# Side-chain chemistry at a nanobody interface with a bacterial UPF0235 protein

A helical surface rich in alanine offers a binder little to hold. Its methyl groups form no hydrogen bonds and give only shallow relief, so recognition must draw on close nonpolar fit, exposed backbone and the occasional charged residue. Such a site is found on the bacterial UPF0235 protein VMP03_15980, addressed here with a nanobody (VHH). All structures, and all verdicts on whether a mutation helps, harms or spares binding, come from computation rather than experiment.

Target sequence: MAGEGVWRVGGDLLLDVRLTPRADRDRIDGPSTLSDDATVLAVRVRAVPEDGKANAALTMLLAKALGLPKSRVTLETGATQRRKTLRIADADDAVEAAVRALLAR

Starting nanobody: QVQLVESGGGSVQPGESLRLSCQASGRIFRFLTMAWYRQAPGKQRELVARISTSGSTTYGDSAWGRFTISRDNTRNTVYLQMTSLNVEDTAVYYCNGEFTFPGDPGLVVDYWGRGTQVTVSS

Backbone model:
């Protein structure tokens, strides 16, 4: 299920992302297929990678797009890597539909 | 992946009725604004009818007074009931589903069916 870019764990969703920091804008780009055939959500942010700033910008951008409070989107793994896993807490069917729509762009 | 599959197209005579159906795969249907579009040969695609997630409807000029859009969320299906058909209604009819993100209404994802042919002729 991790190969699809999104999967459910209990009431939460996990989402694989590839983050590009230092970009010219914040943007959720859509699905991207990595060299190991894994699907990730490609996201770019203006924020620099230092001191967790890009990670904070990523989670904030995702929470905004999904209409969720900032605290519902957290970093699960990959704090120092471009490929990351986010946790979306208490994701109901509406939130799941939104996340899957991002991966269908 | 979300797929939209239209059915119910065919050939009829002027004045007759048809009912088109479009069924969505997956669990996303109830979160989509659904619509029917049509495209006749040599013409641009045009909106026929739209129905929101809450059931509010909008009709294009060509559908006025003759067509009714409805949805059944338990069957993941949208319908177009067409009455009083005339030759100018001959077209391919396309099902559309639109997902709009709560926090970014400018971010939109559209899903399209392959279309179903409706032919009205004597």
């Amino acid at each position: 299920m991790a190969g699809e870019g999104v999967w459910r764990v209990g009431g939460d969703l996990l989402l694989d992302v590839r983050l590009t920091p230092r970009a010219d804008r914040d943007r959720i780009d859509g699905p991207s297929t990595l060299s190991d055939d894994a699907t990730v959500l490609a996201v770019r942010v203006r924020a620099v990678p230092e001191d967790g700033k890009a990670n904070a910008a990523l989670t904030m951008l995702l929470a905004k797009a999904l209409g969720l409070p900032k605290s519902r989107v957290t970093l699960e793994t990959g704090a120092t890597q471009r490929r990351k896993t986010l946790r979306i807490a208490d994701a109901d069917d509406a939130v799941e539909a939104a996340v899957r729509a991002l991966l269908a762009r | 992946q979300v797929q939209l599959v239209e059915s119910g197209g065919g050939s009829v005579q002027p004045g007759e009725s048809l009912r088109l159906s479009c069924q969505a795969s997956g669990r996303i249907f109830r979160f989509l604004t659904m619509a029917w579009y049509r495209q006749a040969p040599g013409k641009q695609r045009e909106l026929v009818a739209r129905i929101s997630t809450s059931g509010s409807t909008t009709y294009g000029d060509s559908a006025w007074g003759r067509f009714t859009i409805s949805r059944d969320n338990t069957r993941n299906t949208v319908y177009l009931q067409m009455t009083s058909l005339n030759v100018e209604d001959t077209a391919v009819y396309y099902c559309n589903g639109e997902f709009t993100f709560p926090g970014d209404p400018g971010l939109v994802v559209d899903y399209w069916g392959r279309g179903t042919q409706v032919t009205v002729s004597s």

Residues are numbered sequentially along each chain, not by an antibody scheme. In the starting model, CDR1 residues Arg27 and Arg30 form salt bridges with target Asp93, while Ile28 and Phe31 cover the nearby helix. From CDR3, Phe99, Phe101, Leu107 and Val109 lie along the target between Ala97 and Arg105, and Gly103 bonds to the backbone of target Ala65.

Mutations always refer to the binder. Each mutant is built on and compared with the best design so far, the incumbent, which is initially the starting nanobody.

## Phe31Met/Gly103Ala

Phe31Met/Gly103Ala is a far poorer predicted binder. In the incumbent, the CDR1 ring rests against target Asp93, Ala94 and Ala97, and the CDR3 glycine makes a backbone-to-backbone hydrogen bond with target Ala65. The mutant has no reliable docking arrangement. Methionine gives up a flat face and alanine restricts the backbone, so either could be responsible.

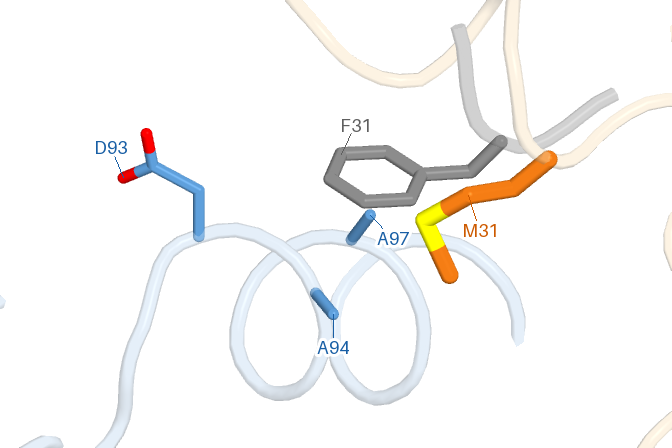
Phe31Met beside target Asp93, Ala94 and Ala97, with the old side chain gray, the new one orange and target residues blue. Here and below, any dashes link polar atoms that lie close in one sampled model; only those that persist from model to model count as bonds in the text.

## Phe101Tyr

With Phe101Tyr, the modelled interface deteriorates sharply. This CDR3 phenylalanine contacts target Ala98, Ala101 and Leu102, all nonpolar, and the tyrosine version cannot be placed with confidence. The only addition is a hydroxyl, which may lack either room or a hydrogen-bonding partner here.

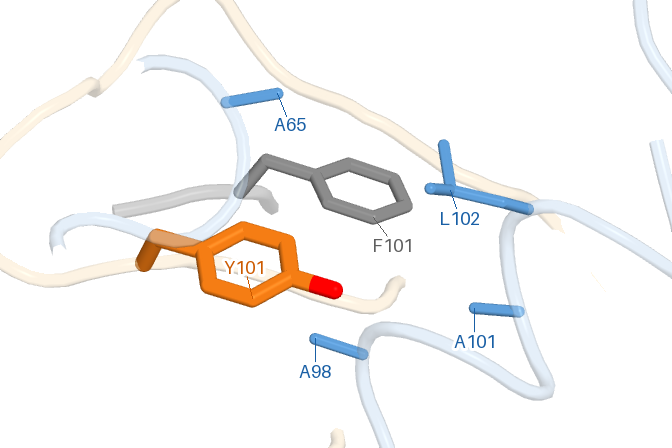
Phe101Tyr, laid onto the incumbent's pose, with target Ala65, Ala98, Ala101 and Leu102.

## Phe31Leu/Leu107Phe

Phe31Leu/Leu107Phe is predicted to bind much worse. It removes the ring lying over target Asp93, Ala94 and Ala97 and introduces one in CDR3, where leucine meets target Arg105. No dependable complex results. Both positions stay hydrophobic, which suggests that shape matters at one or both.

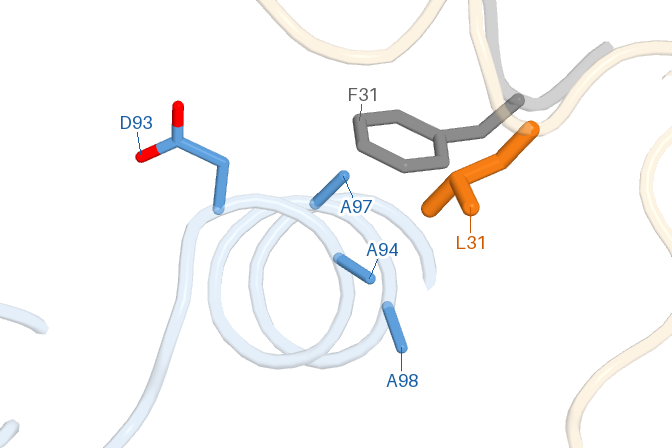
Phe31Leu near target Asp93, Ala94, Ala97 and Ala98.

## Phe99Leu/Leu107Ser

Predicted binding is greatly reduced by Phe99Leu/Leu107Ser. The incumbent's Phe99 spans target Ala97, Ala98 and Ala101, while its Leu107 leans on target Arg105. Both replacements are smaller, and serine is also polar. The combined loss of nonpolar surface may explain why the mutant finds no convincing placement.

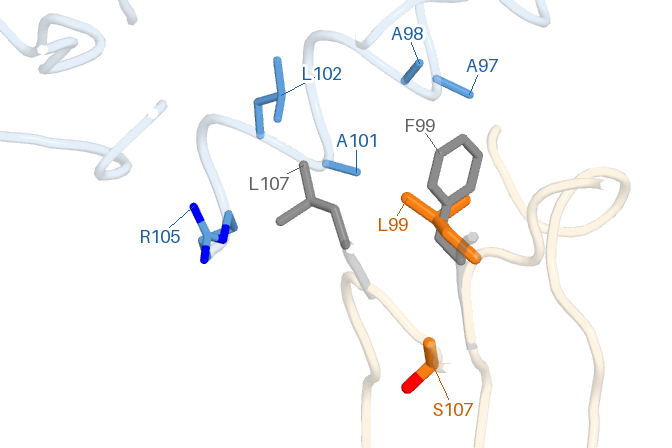
Phe99Leu/Leu107Ser, superposed on the incumbent's pose, with target Ala97, Ala98, Ala101, Leu102 and Arg105.

## Phe99Leu

Phe99Leu alone is also a much poorer predicted binder, and its position on the target is uncertain. The preceding mutant therefore did not need its serine to fare badly. With the surrounding binder residues as they stand, the interface appears to depend on the ring's broad coverage of target Ala97, Ala98 and Ala101.

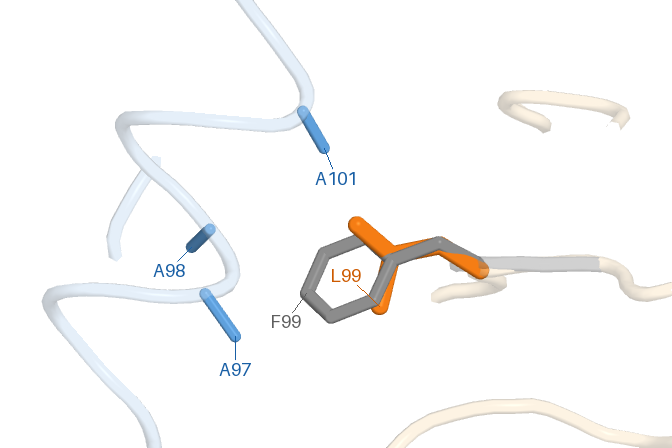
Phe99Leu, overlaid on the incumbent's pose, with target Ala97, Ala98 and Ala101.

## Gly103Pro/Leu107Met

The modelled interface deteriorates severely with Gly103Pro/Leu107Met, leaving no trustworthy geometry. Proline has no amide hydrogen and constrains the backbone, so it could disrupt the bond that glycine makes with target Ala65. Methionine simultaneously alters the side chain facing target Arg105, however, and the effects cannot be separated.

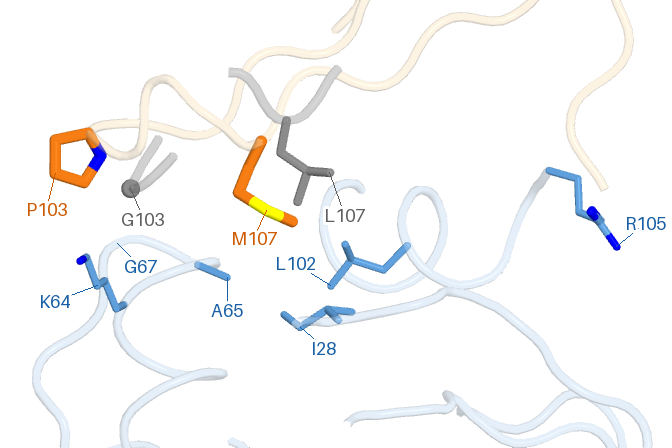
Gly103Pro/Leu107Met among target Ile28, Lys64, Ala65, Gly67, Leu102 and Arg105.

## Phe31Tyr/Leu107Lys

Phe31Tyr/Leu107Lys is predicted to bind far worse and does not dock convincingly. Tyrosine keeps the ring that covered target Asp93, Ala94 and Ala97 but adds a polar tip. Lysine brings a positive charge to the position next to target Arg105. Charge repulsion and a poorly accommodated hydroxyl are both plausible causes.

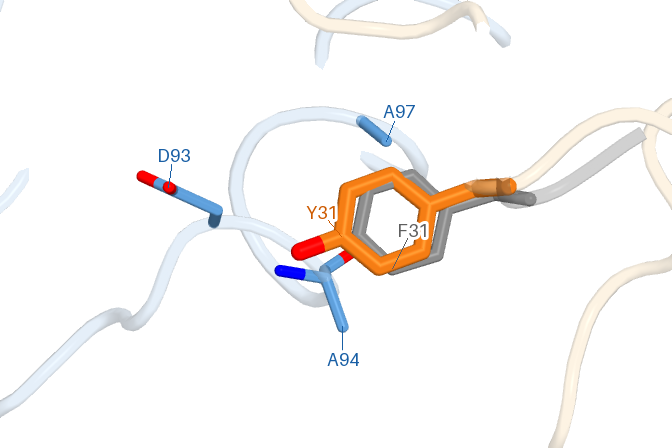
Phe31Tyr next to target Asp93, Ala94 and Ala97.

## Phe99Asn

Phe99Asn greatly reduces predicted binding. A small polar amide replaces the ring over target Ala97, Ala98 and Ala101, and no credible complex emerges. Burying an amide against methyl groups would cost it its hydrogen bonds to water without replacing them, a likely penalty at this position.

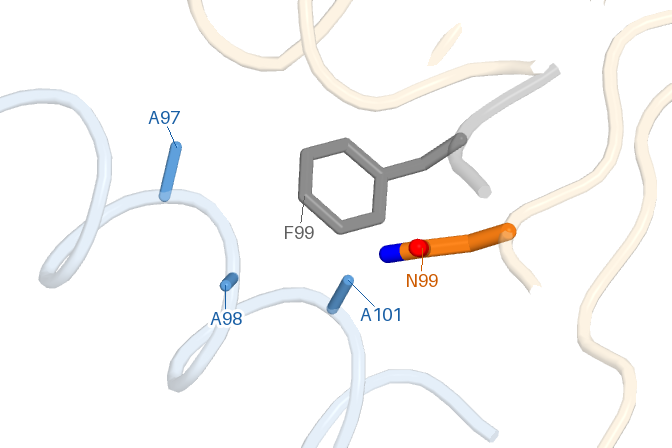
Phe99Asn with target Ala97, Ala98 and Ala101.

## Phe31Arg

Phe31Arg is a far poorer predicted binder. Although arginine could in principle pair with target Asp93, the mutant has no well-defined binding mode. Binder Arg27 and Arg30 already engage that carboxylate, so further positive charge probably offers little in exchange for the ring's contact with target Ala94 and Ala97.

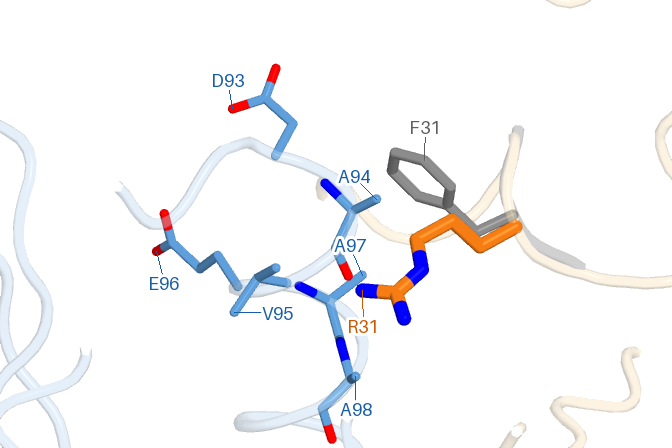
Phe31Arg, placed on the incumbent's pose, with target Asp93, Ala94, Val95, Glu96, Ala97 and Ala98.

## Phe99Leu/Gly103Trp

For Phe99Leu/Gly103Trp, predicted binding falls steeply, with no reliable model of the complex. A bulky indole could crowd the close backbone approach to target Ala65. Yet shrinking the ring over target Ala97, Ala98 and Ala101 is already sufficient for such a result in this background, so little can be concluded about tryptophan.

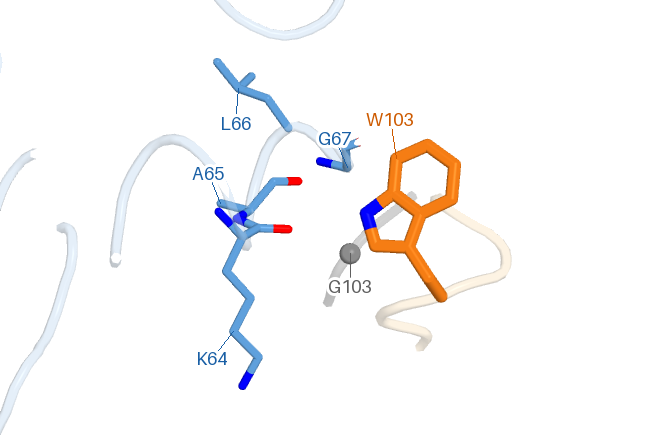
Gly103Trp, laid onto the incumbent's pose, with target Lys64, Ala65, Leu66 and Gly67.

## Phe99Leu/Leu107Phe

Phe99Leu/Leu107Phe is predicted to bind much worse. It preserves composition while moving the ring from the alanine surface of the target helix to the position beside target Arg105. Aromatic rings can stack with arginine, but the docking remains unresolved, and any such benefit does not offset Phe99Leu.

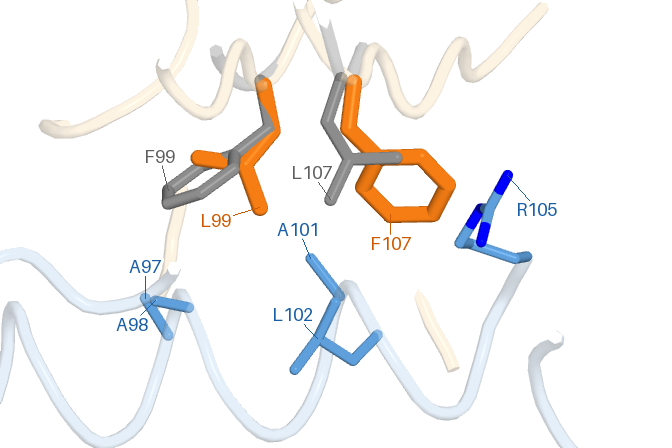
Phe99Leu/Leu107Phe, superposed on the incumbent's pose, with target Ala97, Ala98, Ala101, Leu102 and Arg105.

## Phe101Val

Phe101Val causes the modelled interface to deteriorate badly, and the nanobody is no longer confidently located. Valine is nonpolar but short and branched close to the backbone. It probably cannot reach across target Ala98, Ala101 and Leu102 as phenylalanine does.

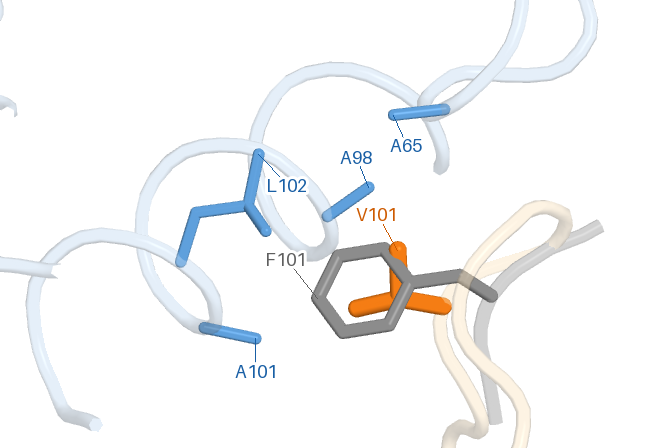
Phe101Val with target Ala65, Ala98, Ala101 and Leu102.

## Phe101Met

Phe101Met is a better predicted binder and becomes the incumbent. Methionine retains contact with target Ala98 and Leu102, gives up target Ala101, and reaches target Ala65 and Leu66 on a neighbouring helix. Binder Val109 also gains contact with target Ala104. A long, flexible, nonpolar chain seems to suit the space between the helices, having the reach that valine lacks without the rigidity of a ring or the hydroxyl of tyrosine.

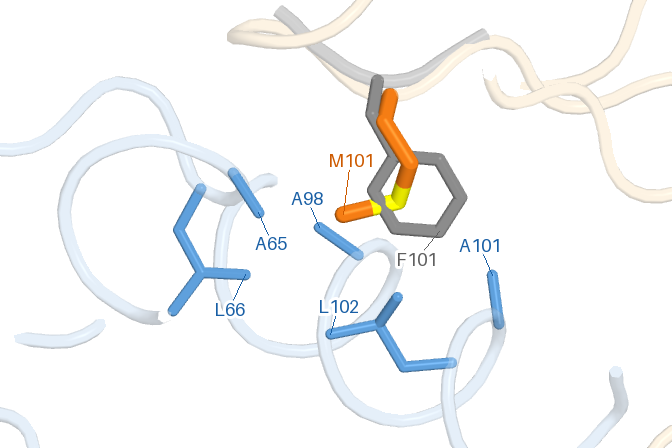
Phe101Met among target Ala65, Leu66, Ala98, Ala101 and Leu102.

## Ile28Met/Tyr111Trp

Predicted binding is improved by Ile28Met/Tyr111Trp, and both mutations are carried forward alongside Met101. In CDR1, isoleucine touched target Ala97, whereas methionine extends to target Ala101 as well. In CDR3, tryptophan keeps the tyrosine's contact with target Ala104 and likewise adds Ala101. The longer chain and broader ring thus converge on the alanine that binder Met101 no longer covers. This fuller coverage plausibly explains the gain, though neither mutation is tested alone.

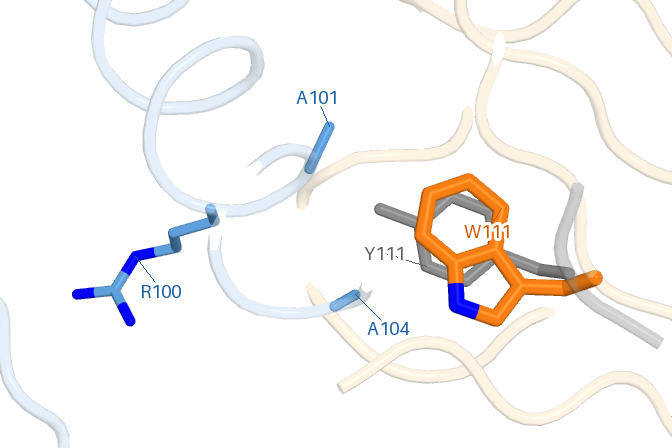
Tyr111Trp beside target Arg100, Ala101 and Ala104.

## Met101Leu/Val109Leu

Met101Leu/Val109Leu is predicted to bind far worse than the new incumbent, and no secure placement is found. Leucine is shorter and more branched than the methionine that bridges target Ala65, Leu66, Ala98 and Leu102. It is also larger than the valine that meets target Ala101, Ala104 and Arg105. Lost reach at one position or crowding at the other could account for the result.

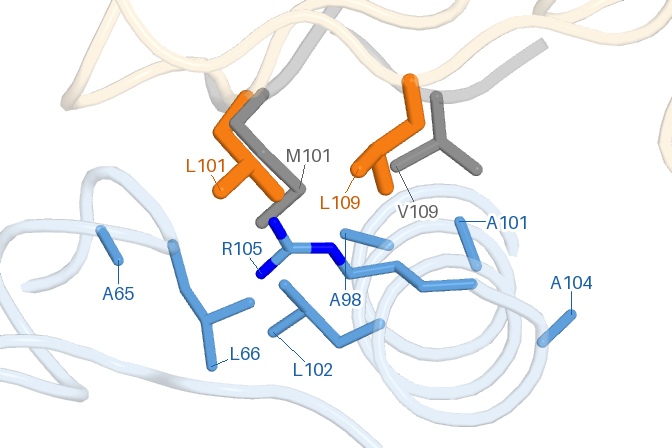
Met101Leu/Val109Leu with target Ala65, Leu66, Ala98, Ala101, Leu102, Ala104 and Arg105.

## Arg30Thr/Pro102Ile

With Arg30Thr/Pro102Ile, predicted binding is strongly reduced. Here the altered contacts can be traced. Threonine loses the arginine's salt bridge to target Asp93 and makes no lasting contact in its place. Proline sat against target Leu66, whereas isoleucine only grazes target Ala65, and binder Met101 also loses Leu66. The missing charge pair and a loosened CDR3 loop may both contribute, in unknown proportions.

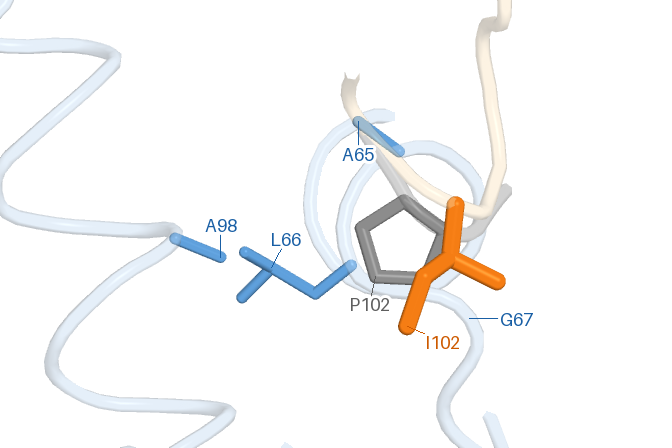
Pro102Ile near target Ala65, Leu66, Gly67 and Ala98.

## Phe99Leu/Asp110His

The modelled interface improves with Phe99Leu/Asp110His, which becomes the incumbent. Leucine meets target Ala97, Ala98 and Ala101, just as phenylalanine did. Neither aspartate nor histidine at CDR3 position 110 steadily contacts the target, and binder Met101 loses its contact with target Leu66. These contacts do not explain the gain.

Phe99Leu sharply reduced predicted binding in the starting design, so its effect evidently depends on context. Binder Met28, Met101 and Trp111 may now supply enough surrounding contact to make the ring dispensable, or His110 may influence the loop indirectly. Neither mutation in this pair can be credited separately.

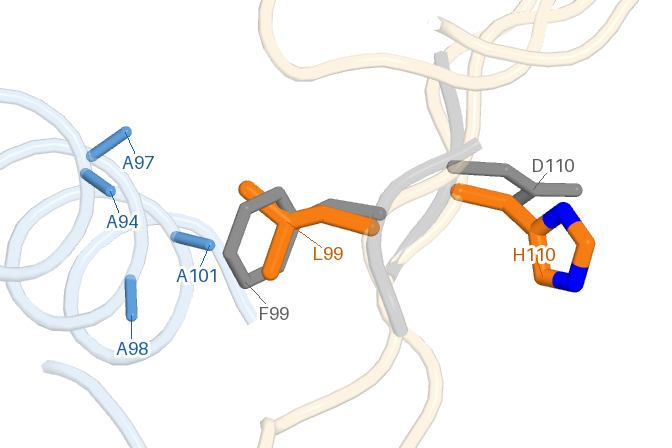
Phe99Leu/Asp110His with target Ala94, Ala97, Ala98 and Ala101.

## The resulting design

The best design overall is Ile28Met/Phe99Leu/Phe101Met/Asp110His/Tyr111Trp. It is a far better predicted binder than the starting nanobody, and its interface is modelled with confidence.

Final nanobody: QVQLVESGGGSVQPGESLRLSCQASGRMFRFLTMAWYRQAPGKQRELVARISTSGSTTYGDSAWGRFTISRDNTRNTVYLQMTSLNVEDTAVYYCNGELTMPGDPGLVVHWWGRGTQVTVSS

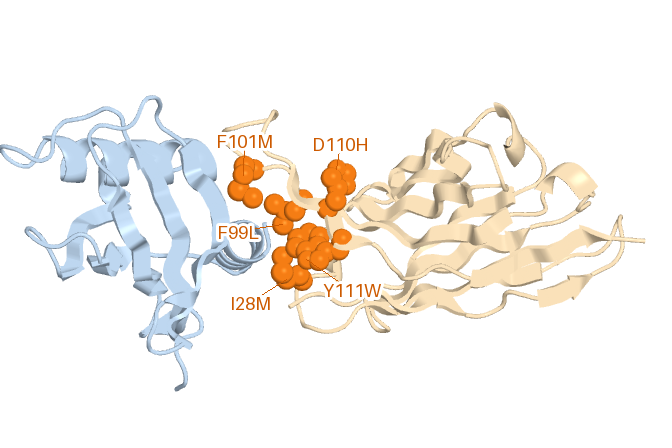
The whole final complex, with the target pale blue, the binder pale orange and side chains that differ from the start shown as orange spheres.

## What the target asks of a binder

The predictions favor close nonpolar coverage of the target helix from Ala94 to Ala104. Binder Phe31 covers one end, Met28 and Leu99 the middle, and Val109 and Trp111 the other end, with Leu107 against target Leu102 and Arg105. The clearest preference is for a long, flexible methionine at binder position 101, facing target Ala98 and Leu102. Position 99 appears to need a hydrophobic side chain, with leucine sufficing only in the remodelled background that includes His110.

At the edges, the predictions favor keeping binder Arg30 paired with target Asp93, Pro102 against target Leu66, and Gly103 bonded to the backbone of target Ala65. The case for these residues, as for binder Leu107 and Val109, is weaker because they are only ever changed alongside another position.

The substitutions to avoid, on the evidence of single mutants, are arginine at binder position 31, asparagine at 99, and tyrosine or valine at 101. In the models, this surface disfavors polar groups over its alanines and rewards hydrophobic side chains only when their length and shape complement those of their neighbours.